Reshaping a minibinder against a bacterial clan AA aspartic protease

The starting design was a 64-residue, three-helix minibinder that laid its first two helices against strands and loops of a bacterial clan AA aspartic protease. All structures and binding changes described here were computed, not measured.

Target sequence: MGLIYADIELANAKNGSLKSMVVKALVDTGAMTLCIPEHIAIQLQLQEIDKREVTAADERRHVVPYVGPVQIKFANRTCFTGALVIGESVLLGAVPMEDMDLVISPSGQTVTVNPKSPNIPSVVVK

Starting binder: RLHVNLSEAEEQTQFELIAQAAEAMLRSGQFRTIEGVIDDLRNNTGMPAERFARLADFLRRRFQ

A model of the two together, with the target as the first chain:
């Protein structure tokens, strides 16, 4: 099974004057949200919202910071999320993938914006 | 391809985070009204339409 990466832009959504970061994220649909290493949380000056409990692969529970709001950008899409401060890699989870309408390409090796929703997302007017 | 069903608690958390971002956008003058923020999000999000409708309603209530 191959690893899938995407280049995403991360920014502190509460302070637009701070410089954003472009990072290489591992796509991990088993994760629900964005995960970032501590050094990225510090560089973006993200504030801790609360603590979250996560269970690692060794079945040990960890209490980690949950920080944000983070703005994620990919191509012409954006979303806003919190991030778990854990690990040494950026993980792009299922919620931001859905909220930006991103799909894994037919080859299974890249991430693209859903070609059936090109430049205008599908929005139902109420 | 991806279909995520957020719990009510997860959705509320997302909406609160977006409200914090929206507050910053309004305070900085990037947008003058919450409707401007909502329109910008509509043009740039891939969020499912039903959740976006609830988000828009939530933001309107918060920033009236």
């Amino acid at each position: 099974m191959g690893l899938i990466y995407a280049d995403i832009e991360l920014a502190n959504a509460k302070n637009g004057s701070l410089k954003s970061m472009v990072v290489k994220a591992l796509v991990d649909t088993g994760a629900m949200t964005l995960c970032i290493p501590e050094h990225i949380a510090i560089q973006l000056q993200l504030q801790e919202i609360d603590k979250r409990e996560v269970t690692a692969a060794d079945e040990r529970r960890h209490v980690v910071p949950y920080v944000g709001p983070v703005q994620i950008k990919f191509a012409n899409r954006t979303c806003f999320t919190g991030a778990l401060v854990i690990g040494e890699s950026v993980l792009l989870g299922a919620v931001p993938m859905e909220d930006m309408d991103l799909v894994i390409s037919p080859s299974g090796q890249t991430v693209t914006v859903n070609p059936k929703s090109p430049n205008i997302p599908s929005v139902v007017v109420k | 391809r991806l279909h995520v069903n957020l719990s009510e608690a997860e959705e509320q958390t997302q909406f609160e985070l977006i409200a914090q971002a929206a507050e910053a956008m309004l305070r900085s003058g990037q947008f003058r009204t919450i409707e401007g923020v909502i329109d910008d999000l509509r043009n740039n999000t891939g969020m499912p339409a039903e959740r976006f409708a609830r988000l828009a309603d939530f933001l309107r209530r918060r920033f009236q």

The binder's Ile18, Ala21, Met25 and Leu41 gathered around target Phe80, with binder Leu17 on a neighbouring patch. A more polar site formed at target Glu98 and Asp99, which sat in a helix. Binder Arg51 made salt bridges to both, while the loop after the binder's second helix hydrogen-bonded to the Asp99 backbone.

Once leucine 2 was changed to tyrosine in the first round, the binder was predicted to be neither tighter nor weaker. In the binder's N-terminal loop, leucine had rested against target Thr29 and Met97. Tyrosine also reached target Glu98, to no evident benefit, so the starting design remained the current lead.

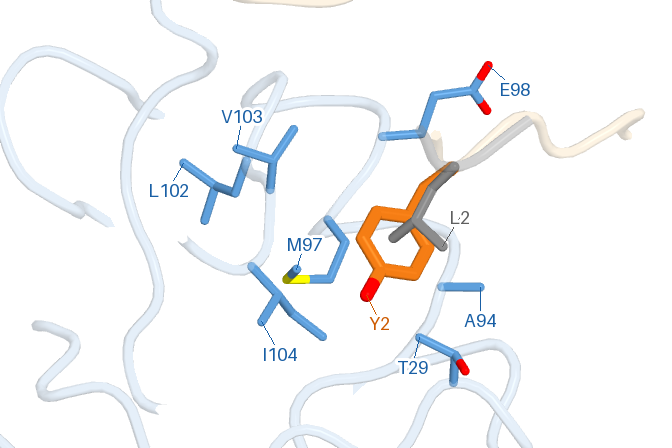
Leucine 2 to tyrosine near target Thr29, Met97 and Glu98, with the old side chain gray, the new one orange and target residues blue. Dashes in these pictures mark polar contacts in a single prediction; the description keeps to bonds found in a majority of the models.

Given leucine 2 to phenylalanine and arginine 42 to phenylalanine, the binder was expected to bind no differently. Phe2 added target Glu98 and Ile104 to its partners, while position 42, in the second helix, let go of target Val123. The effects may have cancelled, or both may have been negligible. Neither change was kept.

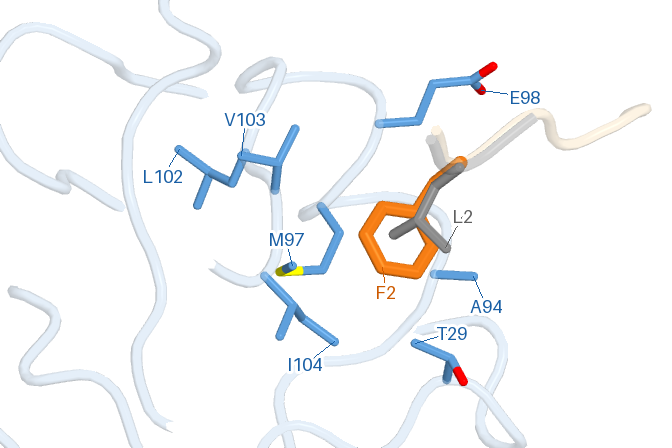
Leucine 2 to phenylalanine, with target Thr29, Met97, Glu98 and Ile104.

Judged against the current lead, the arginine 60 to leucine variant had a predicted hold that was neither firmer nor looser. Neither side chain at this third-helix position engaged the target consistently, and the change was dropped.

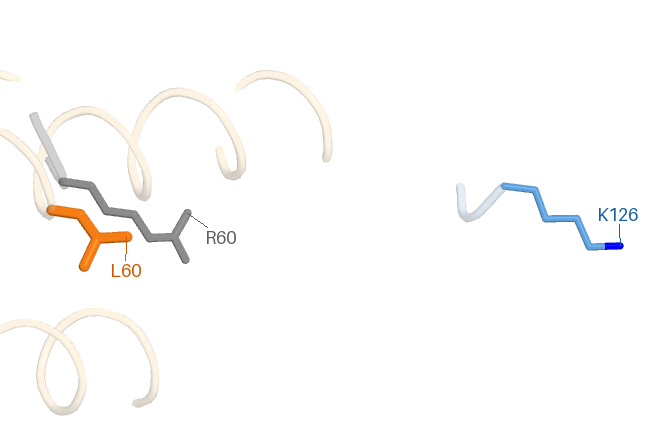
Arginine 60 to leucine, with target Lys126.

With isoleucine 18 to leucine and arginine 42 to asparagine, the modelled hold loosened. Leu18, in the first helix, still lay against target Phe80, whereas Asn42 lost target Val123 and only grazed Asn119. A new salt bridge from binder Arg1 to target Asp101 did not rescue the pair, and the contacts did not reveal which change cost more.

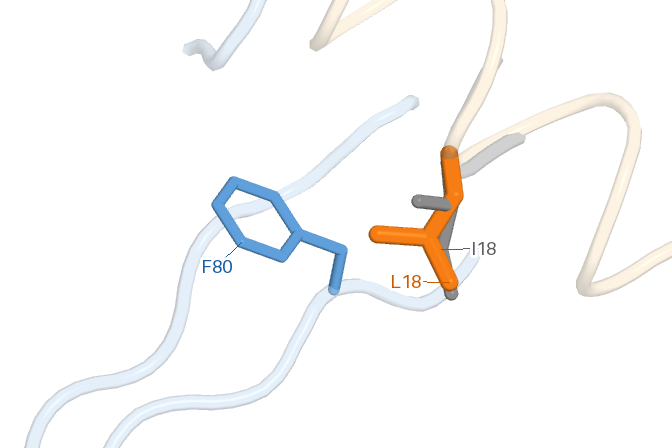
Isoleucine 18 to leucine, beside target Phe80.

After arginine 42 to leucine and arginine 51 to valine, the binder was predicted to hold on more loosely than the current lead. Neither new residue kept a lasting contact. Short, uncharged valine could not replace the third helix's salt bridges to target Glu98 and Asp99, which seemed the likelier cause, although the contact with target Val123 went too.

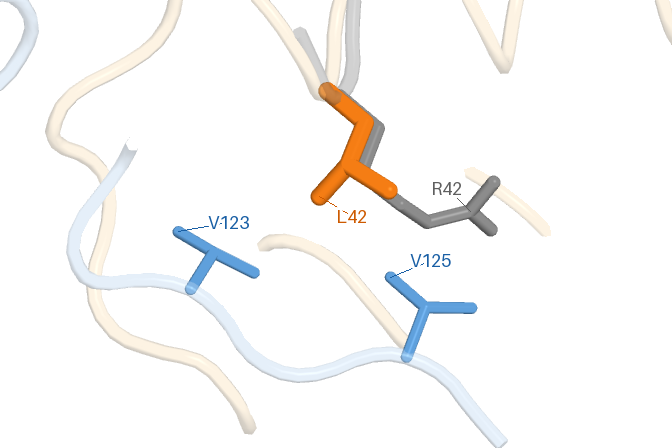
Arginine 42 to leucine, with target Val123 and Val125.

Once glutamate 10 to lysine and threonine 45 to serine were introduced, the computed binding weakened. Position 10, in the first helix, had no stable target partner either way. Thr45, in the loop after the second helix, had hydrogen-bonded to the backbone of target Asp99, but serine merely brushed that area. The binder shifted, and its Val4 lost a backbone hydrogen bond to target Glu98. Threonine's branched side chain may have helped steady the loop.

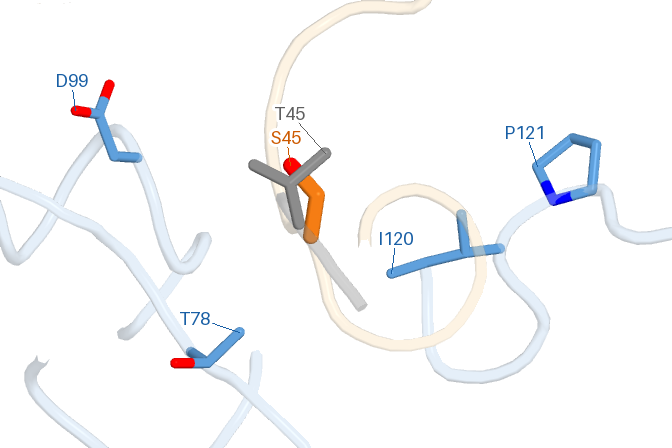
Threonine 45 to serine, with target Thr78, Asp99 and Ile120.

Given glutamine 20 to methionine and aspartate 40 to tryptophan, the binder was expected to bind better. Met20, in the first helix, kept target Pro69 and added Lys14. In the second helix, Asp40 had offered no regular contact, whereas tryptophan spread across target Thr78 and Phe80. Binder Thr13 and Leu17 also settled against target Tyr66. Burying more nonpolar surface probably helped, though neither change could be credited alone. This became the current lead.

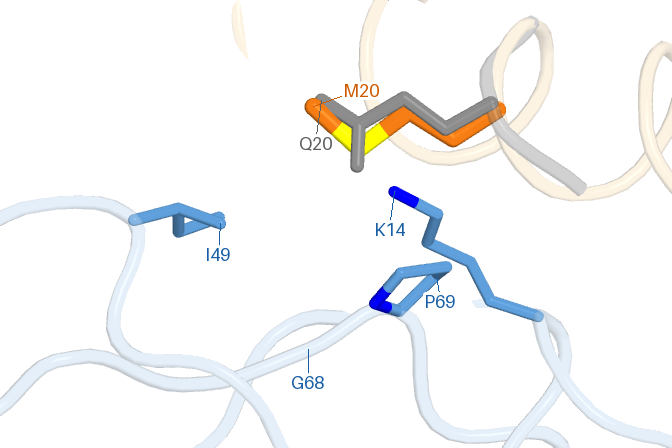
Glutamine 20 to methionine, with target Lys14, Ile49 and Pro69.

Against that new lead, the leucine 17 to aspartate variant had a looser predicted hold. From the first helix, leucine had nestled among target Ile49, Tyr66, Gly68, Pro69, Thr81 and Gly82. Aspartate hydrogen-bonded to Tyr66 and the Gly82 backbone but gave up much of the packing. Those bonds probably could not repay the cost of stripping water from a charge in a largely nonpolar site.

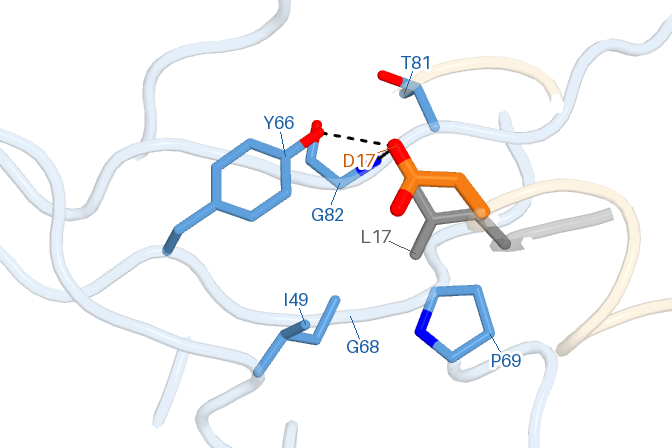
Leucine 17 to aspartate, among target Ile49, Tyr66, Pro69, Thr81 and Gly82.

With arginine 42 to tyrosine, the computed hold was essentially unchanged. In the current lead, arginine only skimmed target Asn119. Tyrosine made a backbone hydrogen bond to that loop residue, apparently worth little, and was not retained.

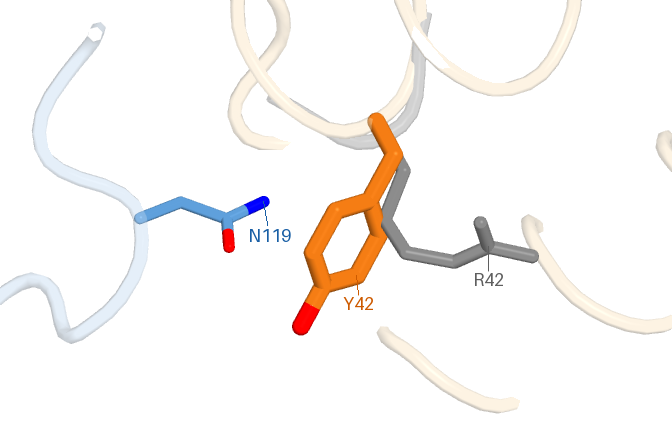
Arginine 42 to tyrosine, beside target Asn119.

After glutamine 14 to histidine and phenylalanine 31 to alanine, the binder was predicted to hold on more tightly than the current lead. His14, in the first helix, preserved glutamine's hydrogen bond to target Asp99 and added packing against Thr81 and Val95. Binder position 31, in a loop, stayed out of the interface. Histidine was therefore the more plausible contributor, though it was not tested alone. Both changes were carried forward.

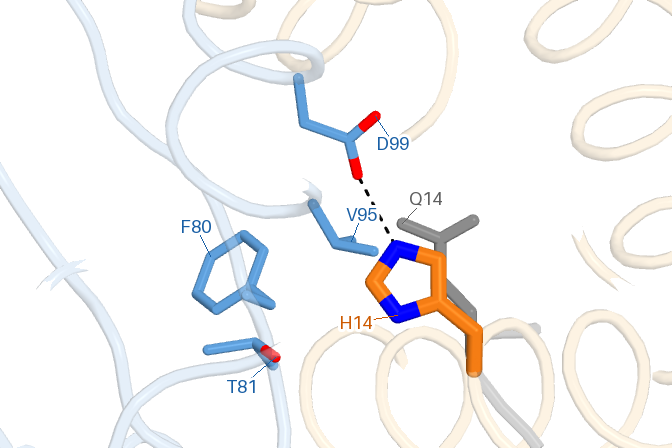
Glutamine 14 to histidine, with target Thr81, Val95 and Asp99.

Once leucine 2 to phenylalanine and arginine 51 to tryptophan were introduced, predicted binding became far weaker. Tryptophan forfeited the salt bridges to target Glu98 and Asp99, the binder moved, and Phe2 lay against those acidic residues instead of target Thr29 and Met97. Since Phe2 had been tolerated in an earlier round, suspicion fell mainly on losing the arginine.

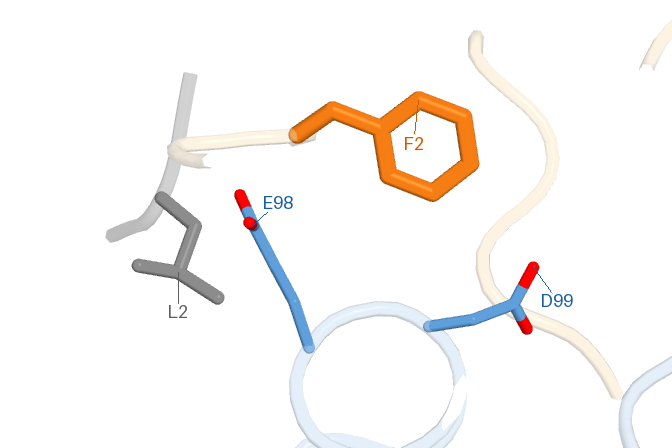
Leucine 2 to phenylalanine near target Glu98 and Asp99, with the old binder laid onto the new pose.

Given valine 4 to isoleucine and glycine 46 to lysine, the binder was expected to bind far worse. Ile4 kept valine's contacts in the N-terminal loop, although binder Leu2 lost target Thr29 and Met97. Lys46 retained the backbone hydrogen bond to target Asp99 and added Arg77, Met100 and Asp101 as partners. Its loop may have needed a conformation that glycine adopts most easily, but the larger residue at position 4 could also have contributed.

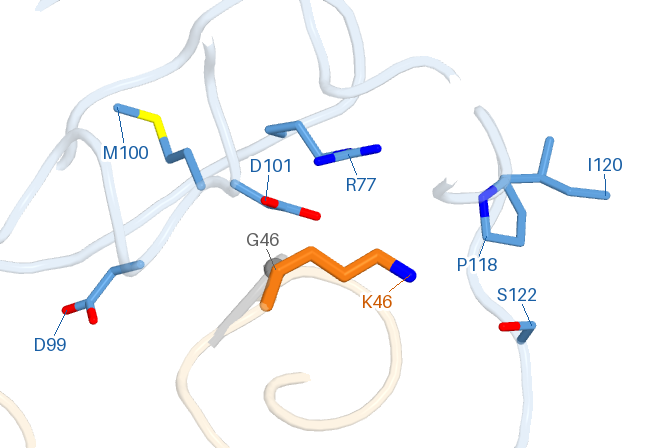
Glycine 46 to lysine, with target Arg77, Asp99, Met100 and Asp101.

Judged against the current lead, the variant with threonine 45 to glutamine and proline 48 to asparagine had a far looser modelled hold. Threonine had by now made only glancing contacts, while glutamine hydrogen-bonded to the backbone of target Thr78 and touched Cys79. Asn48, however, lost most of proline's contact with target Glu98, and binder His14 came away from target Thr81 and Val95. Removing proline's rigid ring may have unsettled the loop, though the two changes could not be separated.

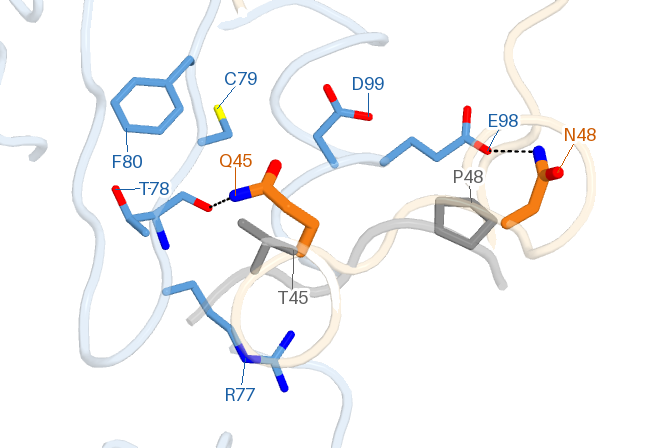
Threonine 45 to glutamine and proline 48 to asparagine, with target Thr78, Cys79, Glu98 and Asp99.

With asparagine 44 to leucine and arginine 51 to histidine, the predicted hold loosened greatly. Leu44, ending the second helix, kept the backbone hydrogen bond to target Thr78 and leaned on that residue, while binder Trp40 lost touch with it. Histidine, shorter than arginine and mostly neutral, made neither salt bridge. This again pointed to Arg51, without clearing Leu44.

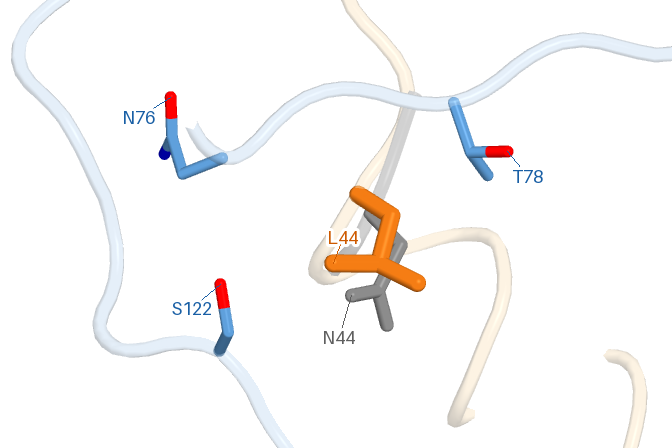
Asparagine 44 to leucine, with target Asn76, Thr78 and Ser122.

After glycine 46 to histidine, the binder was computed to hold on more loosely than the current lead. Like lysine, histidine kept the backbone bond to target Asp99 and reached Arg77, Met100 and Asp101. Because this change stood alone, it strengthened the inference that a large side chain here strained or crowded the loop despite adding contacts.

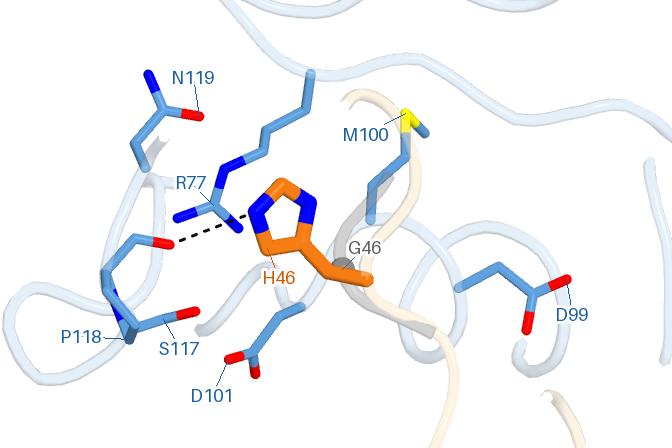
Glycine 46 to histidine, with target Arg77, Asp99, Met100 and Asp101.

Once isoleucine 18 was changed to tyrosine, predicted binding tightened. Isoleucine had scarcely reached target Phe80 in the current lead. Tyrosine packed against it and hydrogen-bonded to both its backbone and target Asp99. A ring tipped with a hydroxyl seemed well suited to linking the nonpolar and acidic sites, and the change was kept.

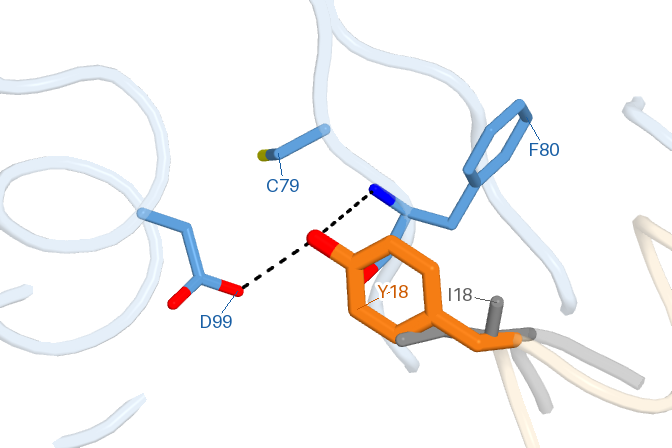
Isoleucine 18 to tyrosine, with target Cys79, Phe80 and Asp99.

The best design overall thus gained His14, Tyr18, Met20, Ala31 and Trp40. It was predicted to bind far better than the starting design, through a confidently modelled interface.

Final binder: RLHVNLSEAEEQTHFELYAMAAEAMLRSGQARTIEGVIDWLRNNTGMPAERFARLADFLRRRFQ

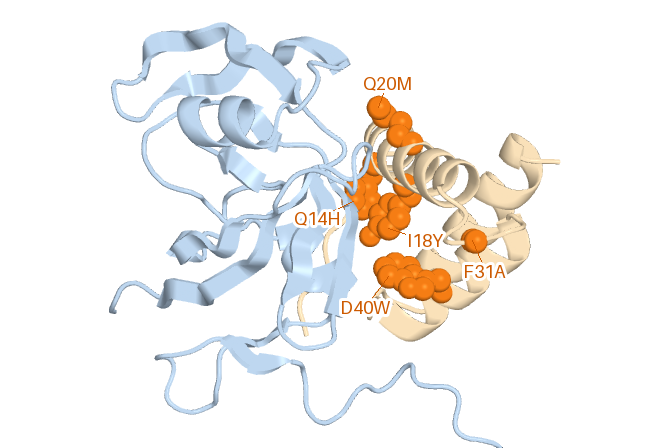
The whole final complex, with the target pale blue, the binder pale orange and side chains that differ from the start as orange spheres.

The predictions favored a binder that covered target Phe80 with aromatic and nonpolar side chains, here Tyr18, Ala21, Trp40 and Leu41, and placed hydrophobic Leu17 and Met20 on the patch around target Pro69. At target Glu98 and Asp99, they favored a long, positive side chain at binder position 51, with rings at 14 and 18 that could both pack and hydrogen-bond. Backbone hydrogen bonds from binder Val4, Asn44, Gly46 and Met47 supported this arrangement.

They disfavored aspartate at binder position 17, bulk at Gly46 and every variant that replaced Arg51, Thr45 or Pro48, although those three were only changed alongside other residues. Aromatic replacements at binder positions 2 and 42 brought no predicted gain, so an added contact was not enough by itself. The designs that improved added packing while leaving the salt bridges and the loop against target Asp99 intact.